The target was a bacterial DUF6916 domain-containing protein.

Target sequence: MNRLPPMSATSFPPPDFELDDALYARALTWSDAQALAQQTVSFFMAEGEHTIGIDMQVLGATQTSIDTPGMLQFSLVFRGPRQPQLSQRTYRVRHAQLGDYAIFITPIAQSAGHVDYEACFSHAV

Starting nanobody, numbered sequentially along its chain: QLQLVESGGGLVQAGGSMRLSCAASRNVSIFEMGWHRQAPGKQRELVAKILGSNIYYADSVKGRFTISRDNTKNTVYLQMNSLKVEDTAVYYCAAEGFDEDDLYWGQGTQVTVSS

Folding the sequences together gives this model.
């Protein structure tokens, strides 16, 4: 169990960068993904009593084929710094105009200068 | 509290298909829902996860397994196709809220794939 948030010893307040129920209910659509492509987003995580934000480049949004009428699958690839390397888990992710999402990511590649992460999505259209 | 009950496991021949179901005792639309499995002598591993439209599959099952949910029935499914002997395991449904203490597990259902 991580340290309690700074607002209360017994609660998890909803600061700008922590996850909450409303964020978990928000869908990231294909239209959102297209708008995010080639832009910068910030991934937030707690570090002790502080929050750190990690800027990531959205390399692209790729629609994947699925032979199911009325379903759409796509992925986003995020490129971040070599350090810190983010773990496979859900993060609060902020775009300046679209706002915040909860996104589960998986590290997929590492090079001398960066680490790439993937998030995949599927929804009815 | 949230209760999770898996069903649909059993014996299946390699190459076959099987669908697991996870019935939740209440609405789970705000949870990360996932399937984990534990093979004999191995650690429990994440197989698939769904949060809203966000999905994840382990590399070992990608293209063969599909996670889905029906929020009107508070149920999450795992469709398993092209089953292999190495898919043999106890499969557990999990629900994870944003709060560290909001982690719930089902009792597990055995899947056995015979050659």
């Amino acid at each position: 169990m991580n340290r309690l948030p700074p607002m209360s010893a017994t609660s998890f307040p909803p600061p700008d960068f922590e996850l909450d129920d409303a964020l978990y209910a928000r869908a990231l659509t294909w239209s959102d993904a297209q708008a995010l492509a080639q832009q910068t987003v910030s991934f937030f995580m707690a570090e002790g009593e502080h929050t750190i934000g990690i800027d990531m480049q959205v390399l692209g949004a790729t629609q994947t084929s699925i032979d199911t009428p009325g379903m759409l699958q796509f992925s986003l690839v995020f490129r971040g710094p070599r350090q810190p390397q983010l773990s496979q888990r859900t993060y609060r992710v902020r775009h300046a105009q679209l706002g915040d999402y909860a996104i589960f990511i998986t590290p997929i590649a590492q090079s001398a200068g960066h680490v790439d992460y993937e998030a995949c999505f599927s929804h009815a259209v | 509290q949230l209760q999770l009950v898996e069903s649909g496991g059993g014996l299946v021949q390699a190459g076959g298909s099987m669908r697991l179901s996870c019935a939740a005792s209440r609405n789970v639309s705000i949870f990360e829902m996932g399937w984990h499995r534990q093979a004999p002598g191995k650690q429990r591993e994440l197989v698939a996860k769904i949060l809203g439209s966000n999905i994840y599959y382990a590399d070992s099952v990608k293209g063969r397994f599909t996670i889905s949910r029906d929020n009107t029935k508070n149920t999450v499914y795992l469709q398993m196709n092209s089953l292999k002997v190495e898919d043999t395991a106890v499969y557990y449904c999990a629900a994870e809220g944003f709060d560290e203490d909001d982690l719930y597990w089902g009792q597990g259902t055995q899947v056995t794939v015979s050659s």

All structures and binding outcomes here were predicted by computation, not measured.

## Mutant 1: Phe98→Trp

Phe98, in the binder's CDR3 loop, lay against target residues Leu19, Asp20 and Tyr24. Replacing it with tryptophan was a predicted improvement, and the change was kept. Trp98 touched Asp20 and Tyr24 but no longer Leu19. Its broader ring may have covered the surface better, although the contacts alone did not explain the gain.

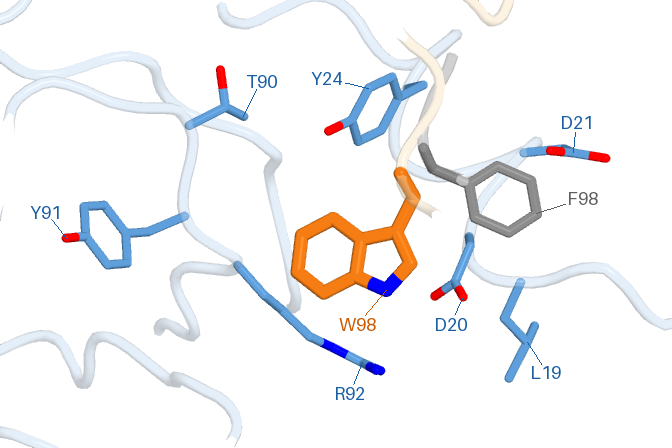
Phe98→Trp, with the old side chain gray, the new one orange and target residues, including Leu19, Asp20 and Tyr24, blue. Only one of the repeated predictions is pictured each time, with dashes for its possible hydrogen bonds; only those that persist from model to model count as bonds in the text.

## Mutant 2: Glu32→Trp/Asn54→Ser

Glu32 in CDR1 touched and hydrogen-bonded to target Tyr24 and Thr90. Asn54 in CDR2 bonded to the target backbone at Phe104 and Cys120 and rested against Phe104 and Phe121. Under these changes, predicted binding was far worse than for the best design so far. No reliable pose emerged. Lost hydrogen bonds were a plausible cause, but neither change could be singled out.

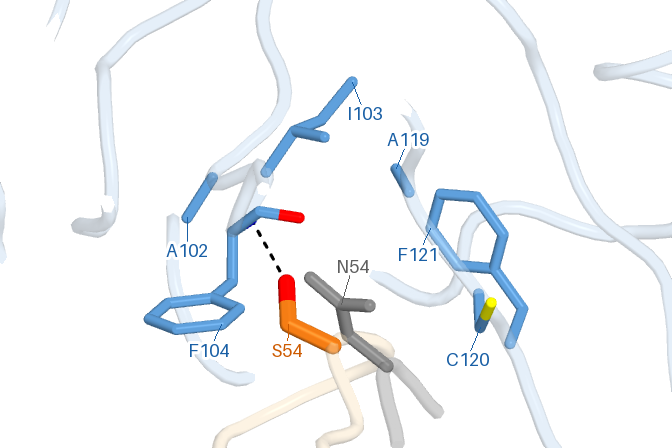
Asn54→Ser beside target Phe104, Cys120 and Phe121.

## Mutant 3: Ser29→Asp/Ser53→Ile

Ser29 in CDR1 only grazed target Tyr24 and Ala25, while Ser53 in CDR2 hydrogen-bonded to the target backbone at Leu28 and Ser122. In the model, the pair left the binder about as sticky as before and was not kept. Asp29 made no lasting contact. Ile53 lost the Leu28 bond, retained the backbone bond to Ser122 and lay against target Ala27 and Phe121 through His123, perhaps trading polar contact for packing.

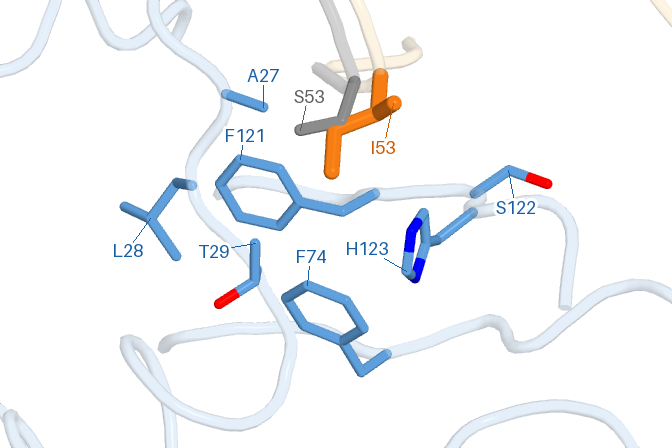
Ser53→Ile among target Ala27, Leu28, Phe121, Ser122 and His123.

## Mutant 4: Ile30→Tyr/Asn54→Ile

Ile30 in CDR1 leaned on target Asp21, and Asn54 bonded to the backbone of target Phe104 and Cys120. Predicted affinity following the two changes turned out far lower. The binder could not be placed with confidence. An isoleucine side chain cannot make asparagine's hydrogen bonds, but the bulky tyrosine may also have contributed.

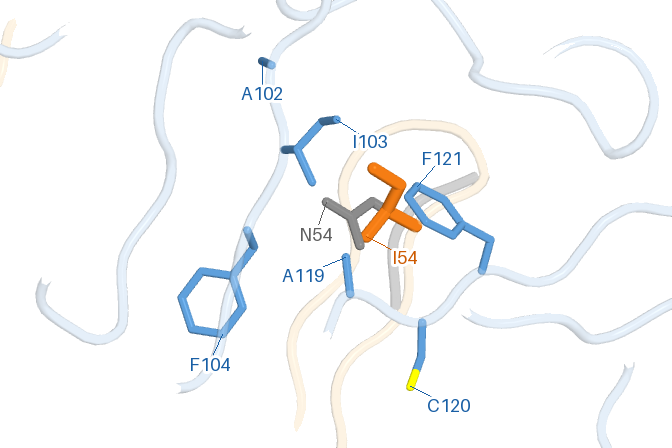
Asn54→Ile, overlaid on the earlier design's pose, near target Phe104, Cys120 and Phe121.

## Mutant 5: Glu32→Leu

Glu32, the hydrogen-bond partner of target Tyr24 and Thr90, was changed alone. Leucine was a large predicted setback, leaving no dependable pose. It is roughly the size of glutamate but cannot accept hydrogen bonds, which suggested that the two target hydroxyl groups needed a polar partner.

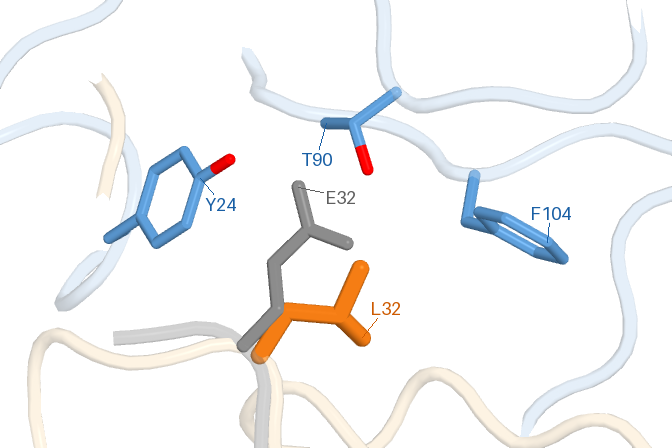
Glu32→Leu with target Tyr24, Thr90 and Phe104.

## Mutant 6: Tyr56→Phe

Tyr56 in CDR2 hydrogen-bonded to target Gln88 and sat against Gln88, Phe104 and Thr106. With phenylalanine there, computed binding was essentially unaffected, and tyrosine was retained. Phe56 lost the bond but touched all three residues, so the ring apparently mattered more than its hydroxyl.

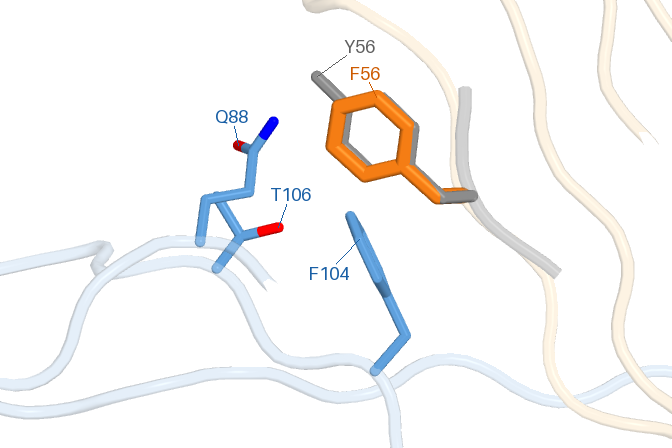
Tyr56→Phe with target Gln88, Phe104 and Thr106.

## Mutant 7: Ser53→Asn/Trp98→Arg

Ser53 bonded to the target backbone at Leu28 and Ser122, and Trp98 covered target Asp20 and Tyr24. In the model, these changes made the binder stickier, and both were carried forward. Asn53 preserved serine's bonds and added contact with target Ala27. Arg98 lay along target Leu19, Asp20 and Tyr24 and formed a salt bridge with Asp21. A long side chain with a positive tip plausibly suited this acidic patch, although the credit could not be divided between the changes.

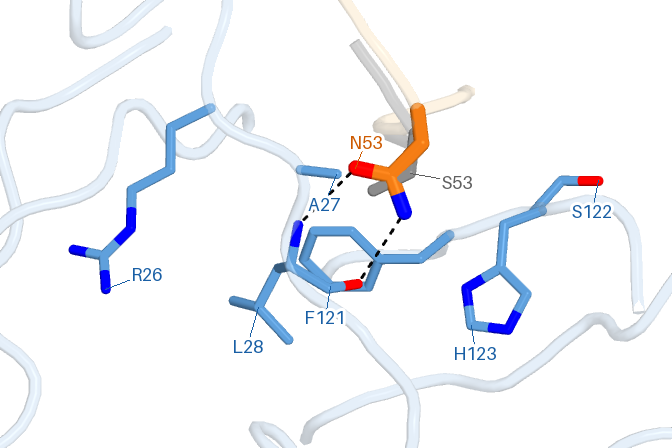
Ser53→Asn near target Ala27, Leu28 and Ser122.

## Mutant 8: Gly97→Thr/Arg98→Ser

Gly97 in CDR3 just brushed target Tyr24, while Arg98 held the salt bridge to target Asp21. The pair was predicted to be roughly neutral and was not adopted. Thr97 still scarcely reached Tyr24. Ser98 touched the same residues as arginine and hydrogen-bonded to Asp21, while binder Ile55 lost its packing against target Cys120. The new bond may have stood in for the salt bridge.

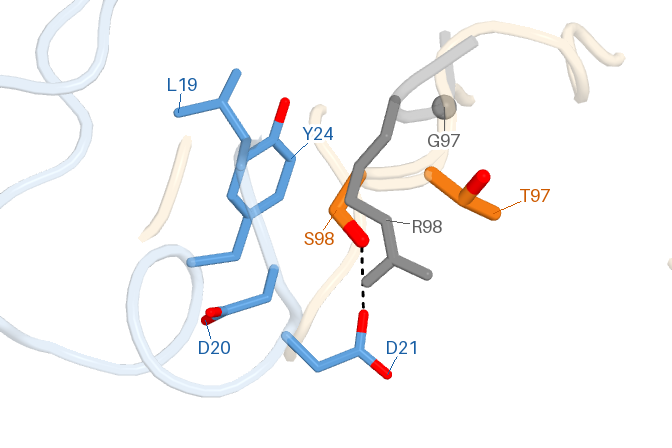
Gly97→Thr/Arg98→Ser with target Leu19, Asp20, Asp21 and Tyr24.

## Mutant 9: Glu32→Trp

Glu32 still bridged target Tyr24 and Thr90. With tryptophan as the only change, predicted binding was far worse. Trp32 lost both bonds and met target Phe104 instead. Binder Tyr56 let go of target Gln88 and Thr106, and binder Arg98 of target Leu19. New hydrogen bonds from binder Asn53 and Tyr57 to target Ser122 and Gln73, respectively, did not compensate. The large ring had probably shifted the whole interface.

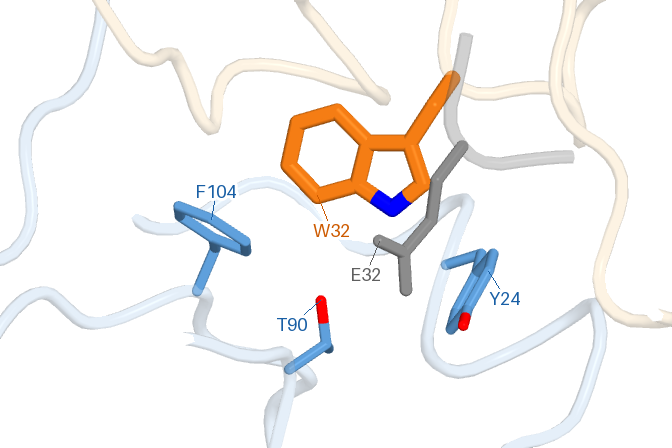
Glu32→Trp with target Tyr24, Thr90 and Phe104.

## Mutant 10: Glu32→Met/Asn54→Trp

Glu32 bonded to target Tyr24 and Thr90, and Asn54 to the target backbone at Phe104 and Cys120. Computed affinity following their replacement turned out far lower, with no trustworthy pose. Placing largely nonpolar side chains at both sites probably left those target groups without partners.

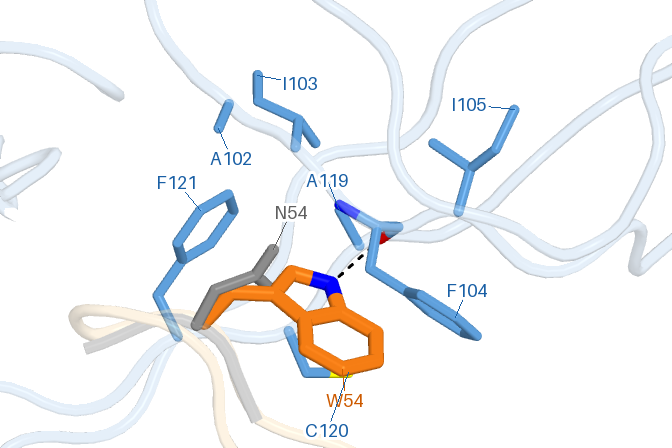
Asn54→Trp beside target Phe104, Cys120 and Phe121.

## Mutant 11: Lys49→Gly/Asn54→Pro

Lys49 in CDR2 rested on target Phe104, whose backbone bonded to binder Asn54. The double change was a large predicted setback, and the binder's placement became uncertain. Glycine offers no side chain for packing, while proline restricts the backbone and donates no hydrogen bond, so either could have unsettled CDR2.

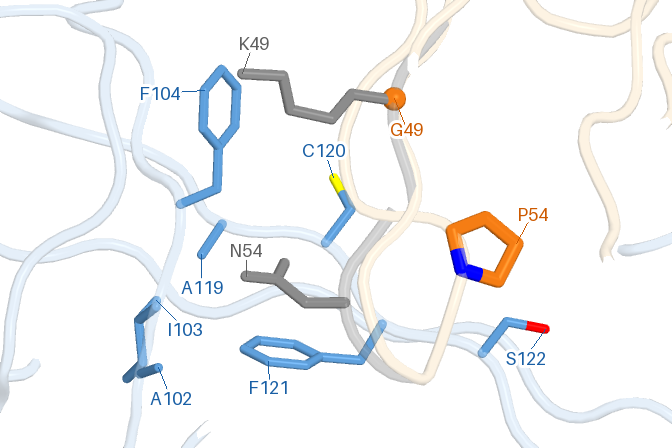
Lys49→Gly/Asn54→Pro, overlaid on the earlier design's pose, near target Phe104, Cys120 and Phe121.

## Mutant 12: Tyr56→Arg

Tyr56 lay across target Phe104 and Thr106 and bonded to Gln88. With arginine there, the binder was predicted to be less sticky. Arg56 touched only Phe104, and binder Glu32 lost its hold on target Tyr24 and Thr90. Binder Gly52, Asn53 and Tyr57 gained hydrogen bonds to target Tyr24, Ser122 and Gln73, respectively, without making up the loss. The ring at position 56 seemed to help seat the rest of the binder.

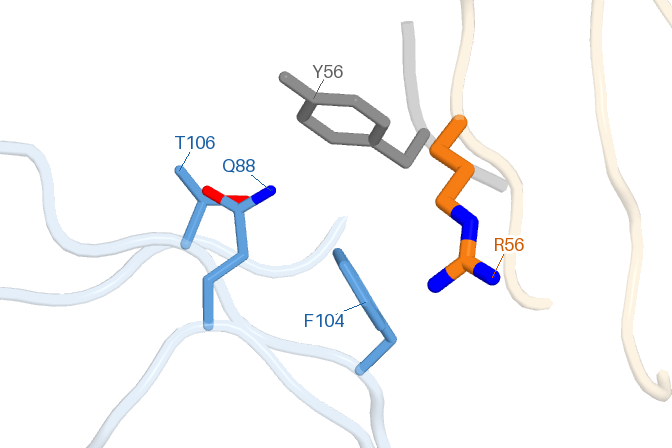
Tyr56→Arg with target Gln88, Phe104 and Thr106.

## Mutant 13: Asn53→Met/Asn54→Tyr

Both asparagines bonded to the target backbone, Asn53 at Leu28 and Ser122, and Asn54 at Phe104 and Cys120. Expected affinity following these changes was far lower, and no pose was convincing. Because position 53 had accommodated isoleucine, the large ring at 54 was the likelier cause, although it was not tested alone.

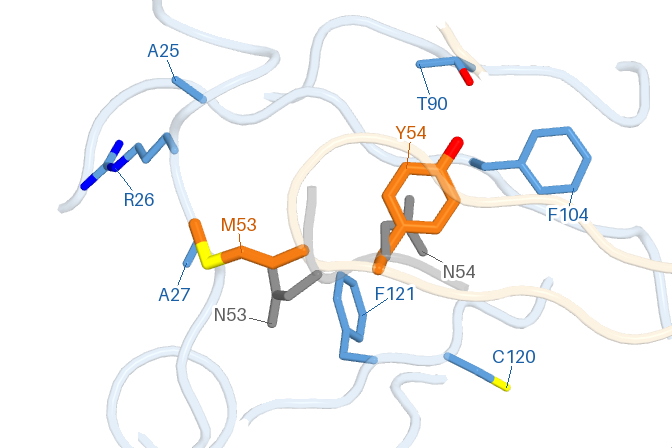
Asn53→Met/Asn54→Tyr, overlaid on the earlier design's pose, near target Ala27, Phe104, Cys120 and Phe121.

## Mutant 14: Tyr56→Ile/Arg98→Ile

Tyr56 contacted target Gln88, Phe104 and Thr106, while Arg98 paired with target Asp21. The two isoleucines were a major predicted setback, giving no reliable pose. The binder had lost an aromatic ring and a charge together, and either loss may have mattered.

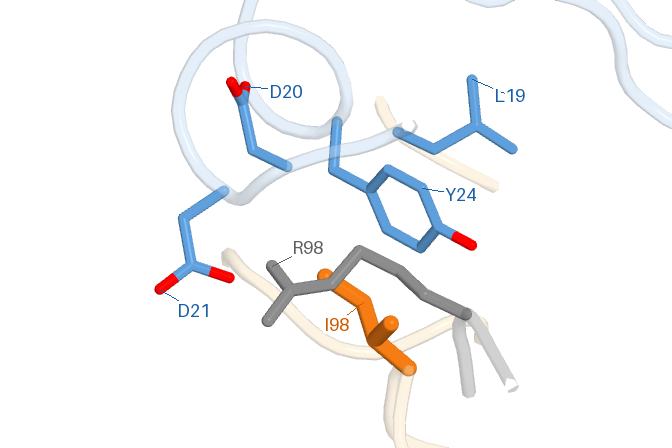
Arg98→Ile with target Leu19, Asp20, Asp21 and Tyr24.

## Mutant 15: Glu32→Arg

This change reversed the charge of the binder residue bonded to target Tyr24 and Thr90. Under it, predicted binding was far worse, with no settled pose. Arginine is longer than glutamate and donates hydrogen bonds rather than accepting them, so polarity alone was apparently not enough.

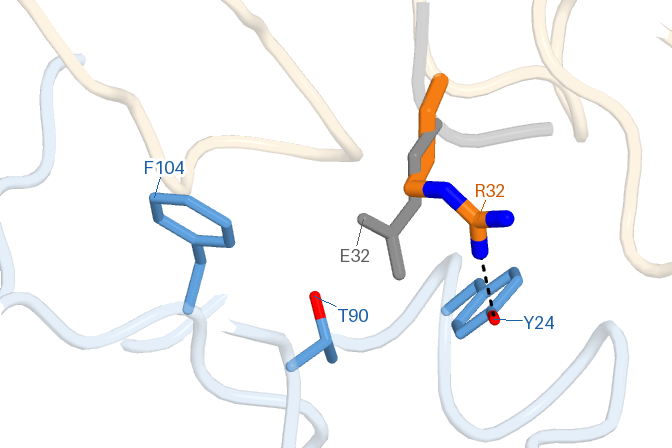
Glu32→Arg with target Tyr24, Thr90 and Phe104.

## Mutant 16: Leu51→Ile/Asn54→Ser

Leu51 in CDR2 touched target Tyr24, and Asn54 bonded to the backbone of target Phe104 and Cys120. In the model, the pair left the binder about as sticky as the best design so far and was not kept. Ile51 reached both Tyr24 and Phe104. Ser54 retained the Phe104 bond and contact with target Phe121 but lost the Cys120 bond.

Elsewhere, binder Asn53 gained contacts with target Leu28 and Ser122, while binder Ile55, Tyr56 and Arg98 lost contacts with target Ser122, Gln88 and Tyr24, respectively. Gains and losses may have cancelled.

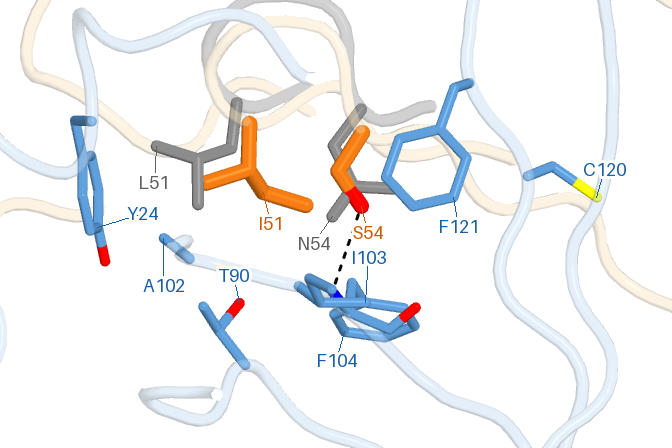
Leu51→Ile/Asn54→Ser among target Tyr24, Phe104, Cys120 and Phe121.

## Mutant 17: Leu51→Ile

Leu51, which touched only target Tyr24, was now changed with Asn54 left in place. Predicted affinity turned out higher, and the change was kept. Ile51 again contacted target Tyr24 and Phe104, probably because branching nearer the backbone fitted both rings. Comparison with mutant 16 implied that serine at 54 had offset this benefit.

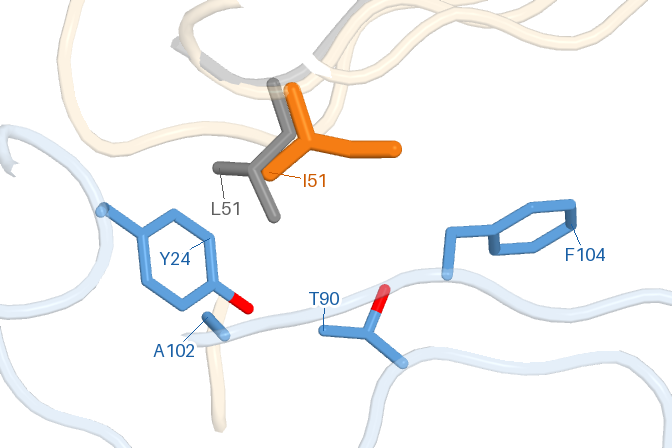
Leu51→Ile with target Tyr24, Thr90, Ala102 and Phe104.

## The final design

Mutant 17 was the best design overall, differing from the start by Leu51→Ile/Ser53→Asn/Phe98→Arg. It was predicted to bind far better than the starting nanobody, with a confidently modelled interface.

Final sequence: QLQLVESGGGLVQAGGSMRLSCAASRNVSIFEMGWHRQAPGKQRELVAKIIGNNIYYADSVKGRFTISRDNTKNTVYLQMNSLKVEDTAVYYCAAEGRDEDDLYWGQGTQVTVSS

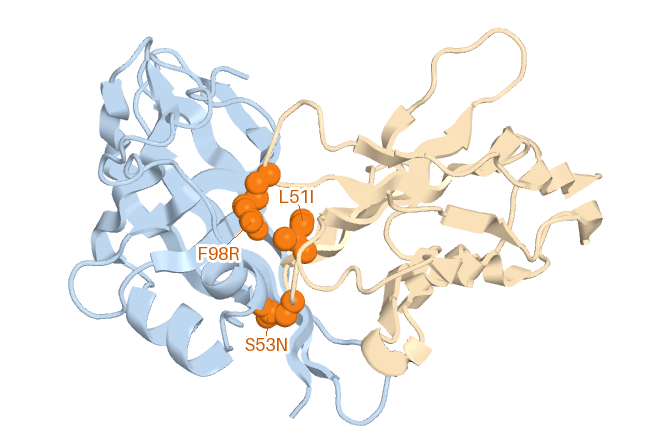
The final complex, with the target pale blue, the binder pale orange and the side chains that differ from the start as orange spheres.

## What this target wanted from a binder

The predictions favored hydrogen bonds arranged around close packing on target Tyr24 and Phe104. Binder Glu32, bonded to target Tyr24 and Thr90, was the clearest requirement. Position 54 favored a small polar side chain able to bond to the target backbone, asparagine more than serine. Position 51 favored isoleucine over leucine, and position 56 an aromatic ring, with or without a hydroxyl.

Binder positions 53 and 98 were more permissive. Asparagine and arginine did best as a pair, bonding to the target backbone and to Asp21, respectively. The final model also held a backbone bond from binder Ile55 to target Cys120 and a salt bridge from framework Lys62 to target Glu118, but neither position was varied.

The predictions argued against leucine, tryptophan or arginine at binder position 32 and against giving up the ring at 56. They also disfavored bulky hydrophobic residues or proline at 54, although those were tried only alongside other changes.